# Fitting a two-helix minibinder to a Streptomyces DUF6415 protein

A lone histidine sits among leucines, a valine and an alanine on the surface of a DUF6415 family natural product biosynthesis protein from *Streptomyces celluloflavus*. Arginines and glutamines border this oily patch, which faces a 64-residue minibinder.

Target sequence: MSSLAFLPRPDPAKQPVDVATVQRTIDQGRGLRDLPLTMDSLADLERLLRGHITLLLPHAHAATERLPHDSAARHVHISRTEAIERQAEQGLGEGTLSAHVQVAQLARDCQWLLERHQGTEALVRSG

Starting binder: SRERRRREIRRRIRRLRLMLELVKQFKAYLRRGGGNPQVLRQVDAFEADLREVLREWEEEEEEA

Predicted starting complex, target first:
């Protein structure tokens, strides 16, 4: 029996985010100056971007809960985060071009989440 | 060297132009297969990113 089962679990929306590291991975996934990438490189980027998205999603959900219940902004955030979750659950396609498109999309998704996180931190700091 | 830099830039431009041609063919293929709008939007976004990077390299070629 693990004693960890009886301790409060860490709040995933309070896990620290290394913004610089996340931004560098986003830039690699969208920095198309070194194309074409190998499938190994694309798989590495997919894994890293998925990890960042998993880290950021709880922060995005917490930010959504702070939006007014009937607001258009809340609806947009819910829809976008659901789409991001669906995209992150897909594996890389078998074709090289399809894999490049998927990695670029994960990078765009990660960027949107990171920008929401940074905006929330700025608001909380000013408040 | 300056000449080595110019050859590298030209190589990258050729690769990007080839990739843009493949994207064009891929979009045509997807449309023939019933074209999932979500996938087509993702391919369009990727193509736009490629064209911007190509413009950046072409500017660097002029300056090299």
């Amino acid at each position: 029996m693990s004693s960890l089962a009886f301790l409060p679990r860490p709040d995933p929306a309070k896990q620290p985010v290394d913004v610089a590291t996340v931004q560098r991975t986003i830039d690699q996934g969208r920095g198309l100056r070194d194309l074409p990438l190998t499938m190994d490189s694309l798989a590495d980027l997919e894994r890293l971007l998925r990890g960042h998205i998993t880290l950021l999603l709880p922060h995005a959900h917490a930010a959504t809960e702070r939006l007014p219940h009937d607001s258009a902004a809340r609806h947009v955030h819910i829809s976008r985060t659901e789409a991001i979750e669906r995209q992150a659950e897909q594996g890389l396609g078998e074709g090289t071009l399809s894999a490049h498109v998927q990695v670029a999309q994960l990078a765009r998704d990660c960027q949107w989440l990171l920008e929401r996180h940074q905006g929330t931190e700025a608001l909380v700091r000013s408040g | 060297s300056r000449e080595r830099r110019r050859r590298e830039i030209r190589r990258r431009i050729r690769r990007l132009r080839l990739m843009l041609e493949l994207v064009k063919q891929f979009k045509a293929y997807l449309r023939r297969g019933g074209g999932n709008p979500q996938v087509l939007r993702q391919v369009d976004a990727f193509e736009a990113d490629l064209r911007e990077v190509l413009r950046e390299w072409e500017e660097e070629e002029e300056e090299a």

Every structure here, and every verdict on whether binding rises, falls or holds, comes from computation rather than measurement.

That histidine is the target's His100. It shares a helix with Leu97, Val101, Gln105 and Arg108, next to a loop carrying Leu32, Arg33 and Leu35. Each mutant is built on and compared with the incumbent, the best design so far. Changed residues are always the binder's, and the partners they touch are the target's.

## p.Arg12Lys and p.Met19Phe

On the binder's first helix, Arg12 hydrogen-bonds to the backbone of Arg33, while Met19 rests against Leu35, Pro36 and His100. The mutant outperforms the starting design in silico, and both changes carry forward. Lys12 has no lasting partner, but Phe19 meets Leu35, Leu97 and His100. A rigid ring may fill this patch better than flexible methionine, though neither change is tested alone.

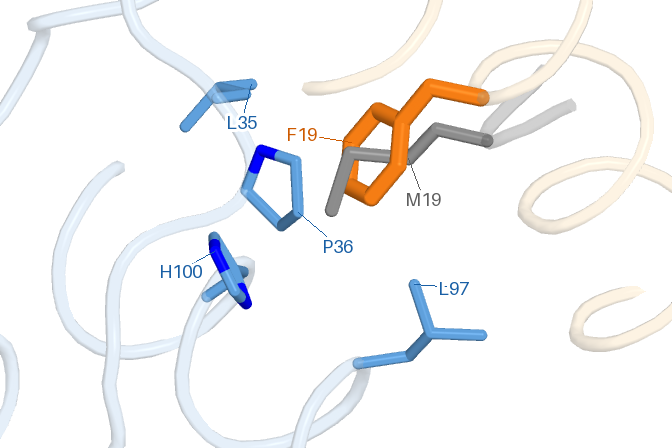
p.Met19Phe beside Leu35, Pro36, Leu97 and His100, with the old side chain gray, the new one orange and target residues blue. Each close-up shows one of several predicted models, with close polar atoms joined by dashes; the text goes by what most predictions agree on, which may be fewer bonds.

## p.Lys27Ala, p.Gln42Asn and p.Ala45Gln

Lys27 has no stable partner. On the second helix, Gln42 hydrogen-bonds to Gln87 and leans on Gln105, and Ala45 grazes Arg108. Together these changes outperform the incumbent in silico and are kept. Ala27 stays clear, Asn42 preserves its predecessor's contacts, and Gln45 lies against Arg108. That longer reach may help, as may new contact between binder Leu22 and target Leu97.

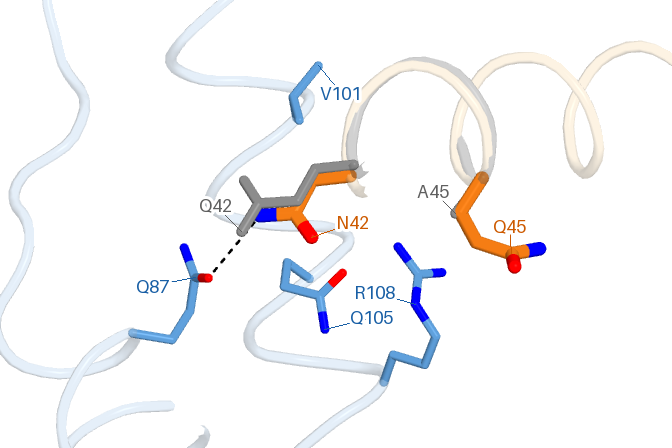
p.Gln42Asn and p.Ala45Gln with the target's Gln87, Gln105 and Arg108.

## p.Phe46Leu and p.Glu56Met

Phe46 nestles among Leu32, Leu35, His100, Val101 and Ala104, and Glu56 forms a salt bridge with Arg33. In silico, this pair underperforms badly. No reliable binding arrangement emerges, so any explanation is tentative: leucine may underfill the ring's space, and methionine has no charge to offer.

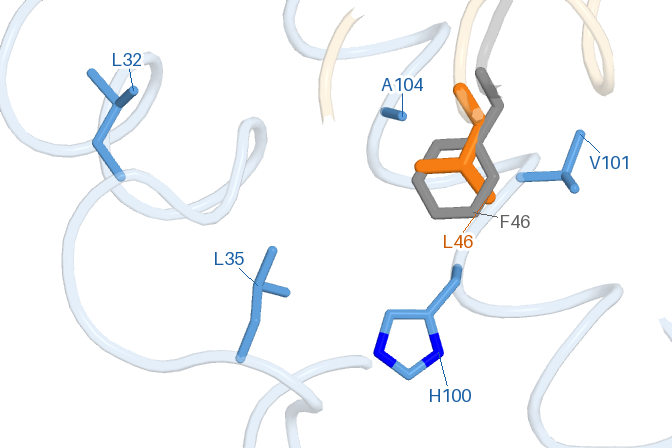
p.Phe46Leu among the target's Leu32, Leu35, His100, Val101 and Ala104.

## p.Phe19Ile and p.Asp49Ser

Phe19 covers Leu35, Leu97 and His100, while Asp49 touches Leu32 and pairs with Arg108. The mutant underperforms in silico by a wide margin, and its placement is uncertain. Losing the ring's breadth, the negative charge, or both could be responsible.

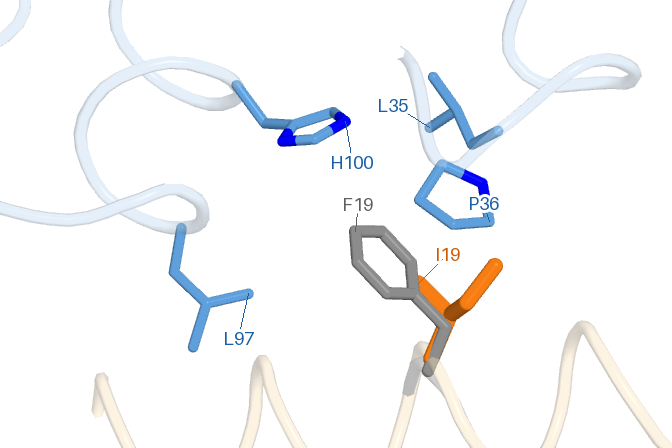
p.Phe19Ile, overlaid on the earlier design's pose, near Leu35, Leu97 and His100.

## p.Phe26Leu, p.Leu50Ile and p.Val53Trp

Phe26 lies on Leu97 and Ser98, Leu50 on Leu32, and Val53 on Leu32 and Arg33. The trio heavily underperforms the incumbent in silico. Leu26 keeps only Leu97, Ile50 loses its hold, and Trp53 retains valine's partners. New polar links form to the target's loop, but binder Phe46 leaves Leu35, suggesting that they cannot offset disturbed hydrophobic packing.

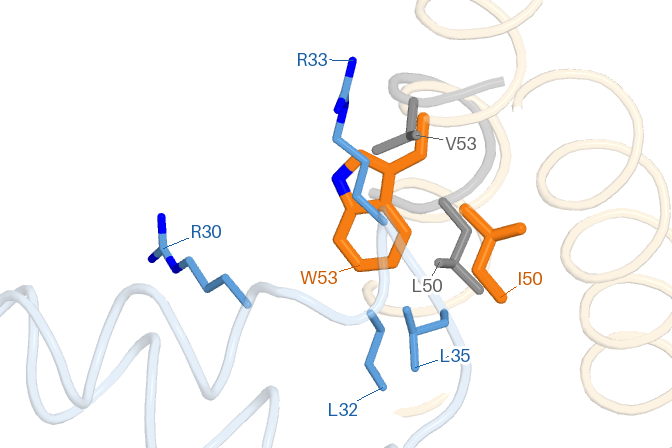
p.Val53Trp and p.Leu50Ile beside the target's Leu32, Arg33 and Leu35.

## p.Phe46Ile and p.Glu56Asp

These changes replace the ring beside His100 and the glutamate paired with Arg33. The result underperforms severely in silico and cannot be positioned with confidence. The charge survives, which casts suspicion on the missing ring, although aspartate may also be too short for the salt bridge.

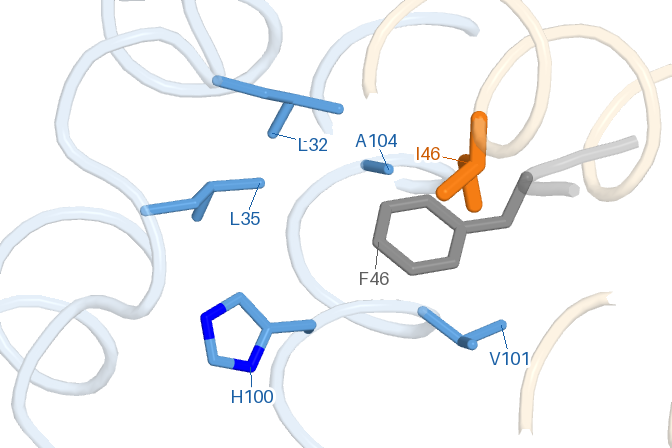
p.Phe46Ile with the target's Leu32, Leu35, His100, Val101 and Ala104.

## p.Leu22Ala, p.Phe26Gln and p.Val43Ile

Leu22 and Phe26 both cover Leu97, with Phe26 also reaching Ser98, and Val43 meets Val101. This combination underperforms sharply in silico. Ala22 only brushes Leu97, Gln26 keeps Leu97 but loses Ser98, and Ile43 stays on Val101. Thinner, more polar cover for the target's leucine is a plausible cost, as is extra bulk at position 43.

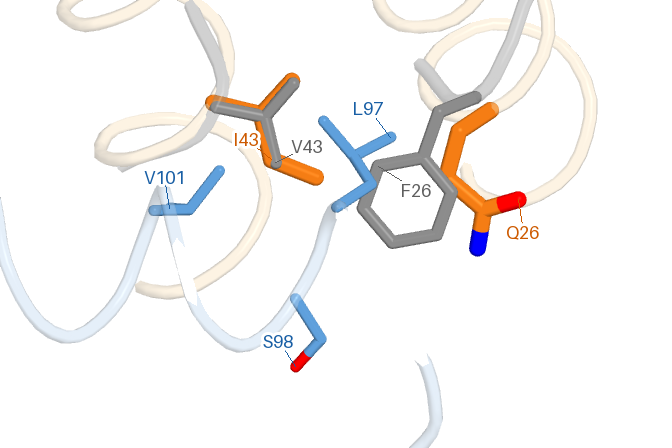
p.Phe26Gln and p.Val43Ile near the target's Leu97, Ser98 and Val101.

## p.Arg4Ala, p.Val23Ser and p.Asp49Thr

Arg4 has no persistent contact, Val23 skims Leu97, and Asp49 engages Leu32 and Arg108. In silico the mutant greatly underperforms, leaving no trustworthy model of the complex. Threonine cannot supply a salt bridge, and serine may weaken the helix, but their effects cannot be separated.

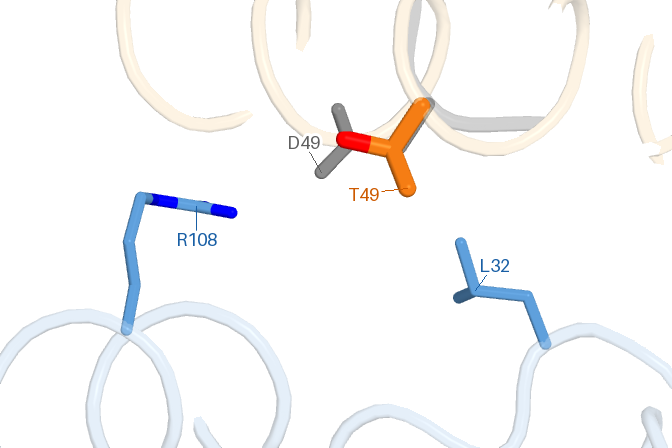
p.Asp49Thr, superimposed on the earlier design's pose, beside Leu32 and Arg108.

## p.Val23Asn and p.Gln45Thr

Val23 sits at the fringe of Leu97, and Gln45 lies along Arg108. Changing both makes the design underperform substantially in silico. Asn23 now presses on Leu97 and Thr45 retains Arg108, but binder Leu22 loses Leu97 and Phe46 loses Leu35. Both newcomers are relatively poor helix formers and may unsettle their neighbours.

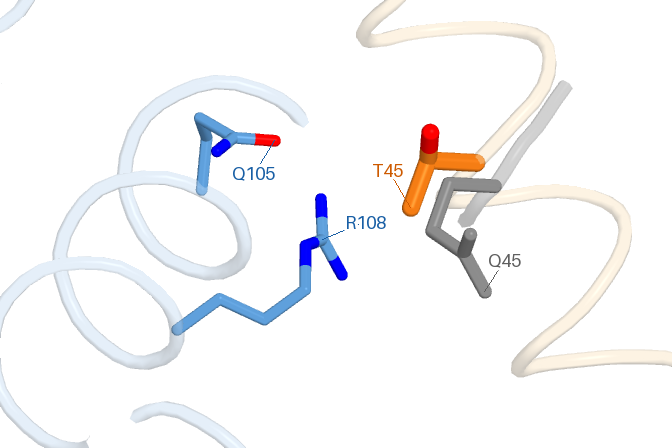
p.Gln45Thr beside the target's Gln105 and Arg108.

## p.Gln38Tyr, p.Asp49Ser and p.Leu50Val

Gln38 just reaches Gln87, Asp49 pairs with Arg108, and both Asp49 and Leu50 touch Leu32. The mutant underperforms in silico, falling far behind. Tyr38 and binder Gln45 gain hydrogen bonds to Gln87 and Arg108 respectively, while binder Asn42 loses its own. Ser49 and Val50 scarcely reach the target, so the lost charge and packing probably outweigh the gains.

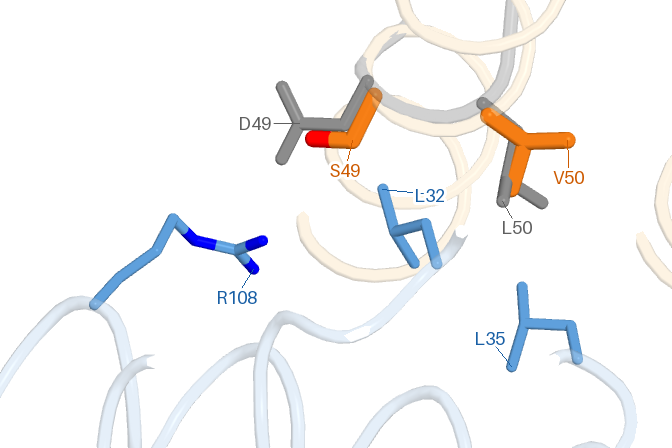
p.Asp49Ser and p.Leu50Val with the target's Leu32, Leu35 and Arg108.

## p.Asn42Pro and p.Val43Ala

Asn42 hydrogen-bonds to Gln87 and rests on Gln105, while Val43 contacts Val101. This pair outperforms the incumbent in silico and takes its place. Pro42 gives up the hydrogen bond but keeps Gln105, Ala43 still meets Val101, and binder Phe26 now reaches Val101 too. Compact side chains may let the surfaces settle closer, even though proline usually strains a helix.

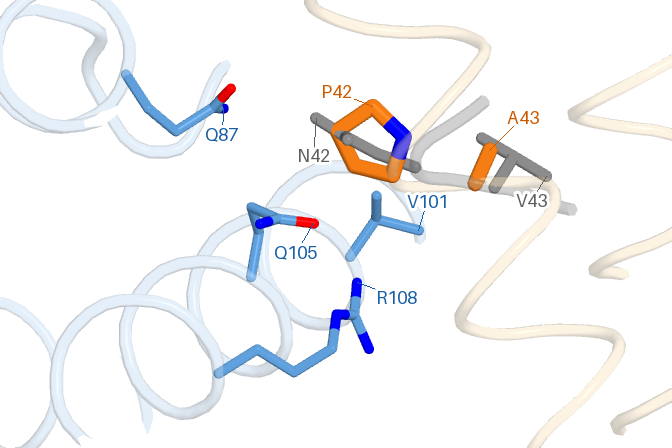
p.Asn42Pro and p.Val43Ala near the target's Gln87, Val101 and Gln105.

## p.Leu16Thr and p.Pro42Asn

Leu16 has no regular partner, and Pro42 leans on Gln105. In silico, the mutant underperforms. Thr16 stays off the target and Asn42 recovers the hydrogen bond to Gln87, but binder Leu50 loses Leu32. That lost packing may matter more than the restored bond.

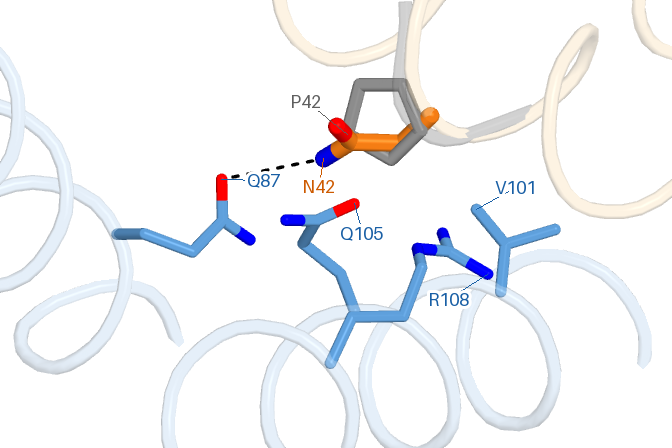
p.Pro42Asn with the target's Gln87, Val101 and Gln105.

## p.Val39Tyr and p.Pro42Asn

Val39 lightly touches Gln90 and Val101, near Pro42's contact with Gln105. The incumbent stays, as this version underperforms in silico. Tyr39 hydrogen-bonds to the backbone of Gly91, Asn42 to Gln87, and binder Gln38 to Gln90. Such bonds at the rim may earn little because they compete with water.

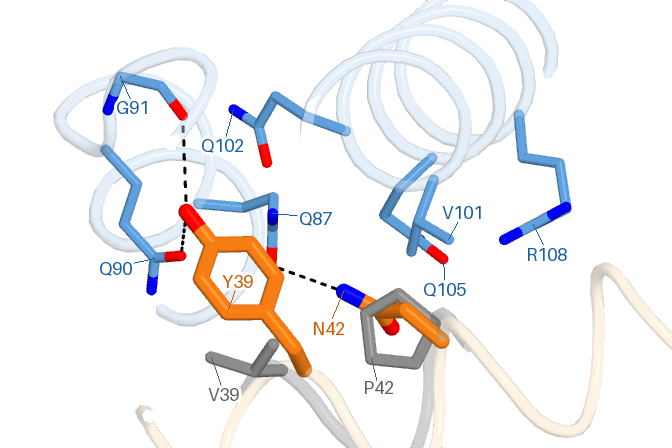
p.Val39Tyr and p.Pro42Asn beside the target's Gln87, Gln90, Gly91 and Gln105.

## p.Pro42Asn and p.Glu56Arg

Pro42 meets Gln105, and Glu56 pairs with Arg33. The two changes underperform in silico. Asn42 again bonds to Gln87, while Arg56 loses the salt bridge and merely grazes Leu32. Binder Phe46 also leaves Leu32 and Leu35, perhaps because a positive charge near Arg33 disturbs the fit against the loop.

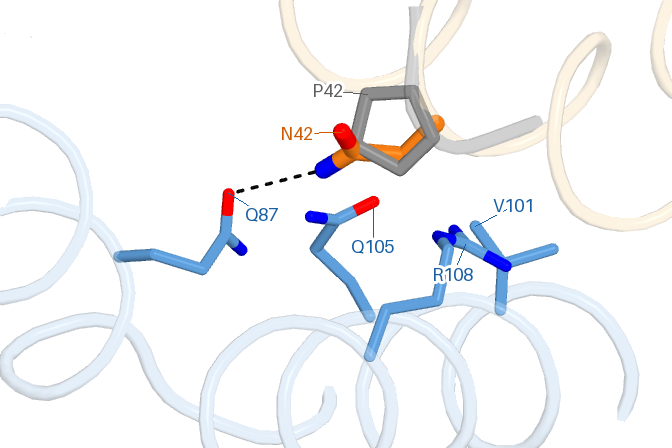
p.Pro42Asn near the target's Gln87, Gln105 and Arg108.

## p.Ala43Val and p.Glu58Gln

Ala43 sits against Val101, and Glu58 makes no sustained contact. These modest changes underperform dramatically in silico. Val43 keeps Val101 and Gln58 stays clear, but binder Phe26 loses Val101, although Pro42 gains target Leu92. Valine may prop the surfaces apart, though an indirect effect of Gln58 remains possible.

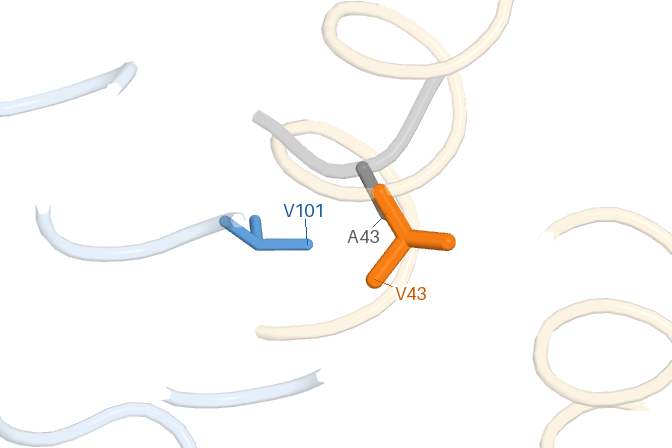
p.Ala43Val facing the target's Val101.

## p.Val23Ala and p.Glu56Leu

Val23 brushes Leu97, while Glu56 holds Arg33. The mutant underperforms the incumbent in silico by a long way. Ala23 still skims Leu97, Leu56 finds no partner, and binder Ala43 and Val53 lose Val101 and Arg33 respectively. The missing salt bridge probably contributes, but the mutant carrying Arg56 loses it too and suffers less, so Val23 may also matter.

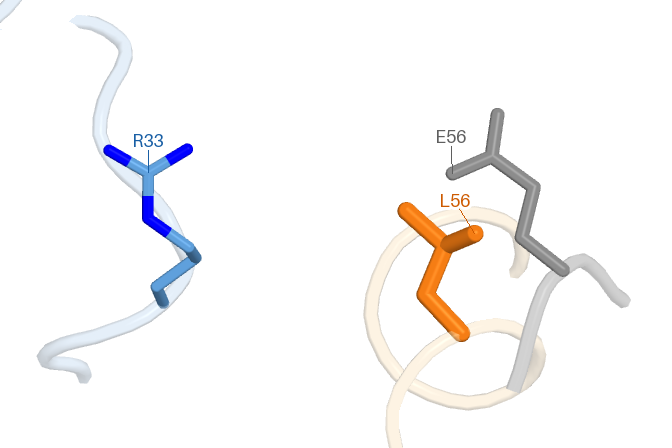
p.Glu56Leu beside the target's Arg33.

## p.Pro42Ala and p.Asp49His

Pro42 rests on Gln105, and Asp49 spans Leu32 and Arg108. Here the design strongly underperforms in silico. Ala42 makes only glancing contact, and His49 turns to Arg30, touching it and hydrogen-bonding to its backbone. Binder Phe46 and Leu50 both leave Leu32, so the mutant likely pays for looser packing as well as the lost salt bridge.

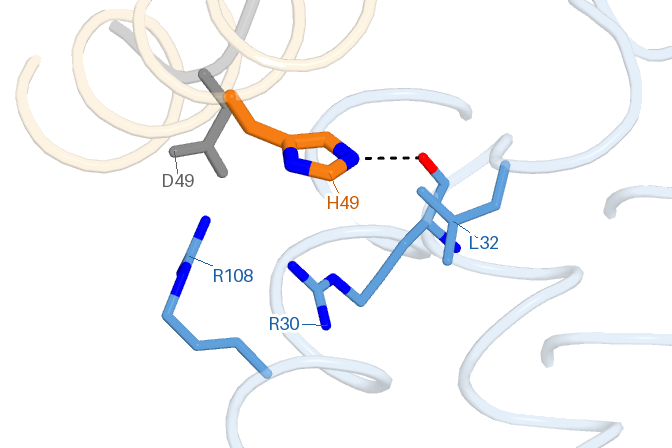
p.Asp49His among the target's Arg30, Leu32 and Arg108.

## p.Pro42Gln and p.Gln45Trp

Pro42 contacts Gln105, and Gln45 contacts Arg108. In silico, this mutant underperforms. Gln42 keeps Gln105 and bonds to Gln87, while Trp45 spreads over Gln105 and Arg108. These richer contacts do not explain the decline.

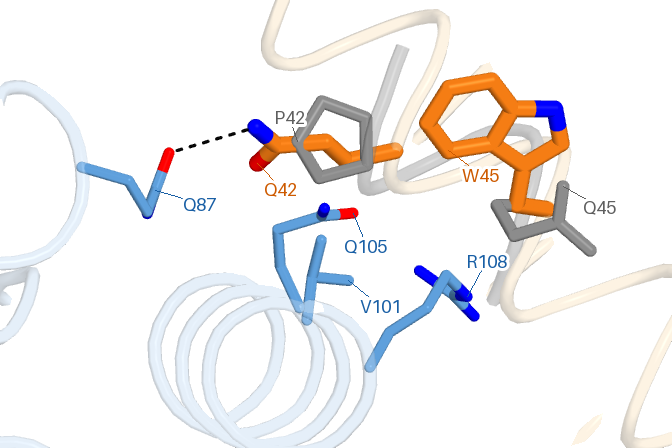
p.Pro42Gln and p.Gln45Trp with the target's Gln87, Gln105 and Arg108.

## The final design

The best design carries p.Arg12Lys, p.Met19Phe, p.Lys27Ala, p.Gln42Pro, p.Val43Ala and p.Ala45Gln. It far outperforms the starting binder in silico, with a confidently predicted interface.

Final binder: SRERRRREIRRKIRRLRLFLELVKQFAAYLRRGGGNPQVLRPADQFEADLREVLREWEEEEEEA

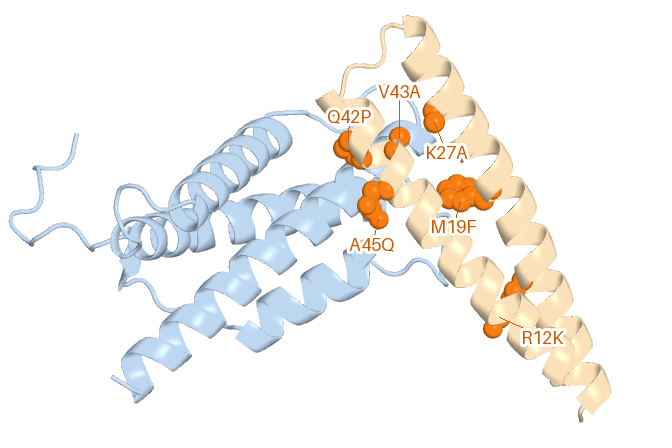
The final complex, with the target pale blue, the binder pale orange and side chains that differ from the start as orange spheres.

## What this target wants

The predictions favor a hydrophobic centre with acidic residues along its edge, though changes always come in groups, so individual preferences are inferred.

Aromatic rings suit binder positions 19, 26 and 46. Phe19 and Phe46 meet the target's Leu35 and His100, while Phe26 reaches Leu97 and Val101. Binder Leu22 adds cover for Leu97, Leu50 and Val53 cover Leu32, and Trp57 lies against Arg33. Val23 appears worth keeping despite its slight contact.

At the edge, the models favor binder Asp49 opposite Arg108, with Gln45 alongside, and Glu56 opposite Arg33. Compact Pro42 and Ala43 suit the surface around the target's Gln105 and Val101.

The predictions argue against shrinking the rings, removing either salt bridge, enlarging position 43, or giving up close packing for extra hydrogen bonds at the rim.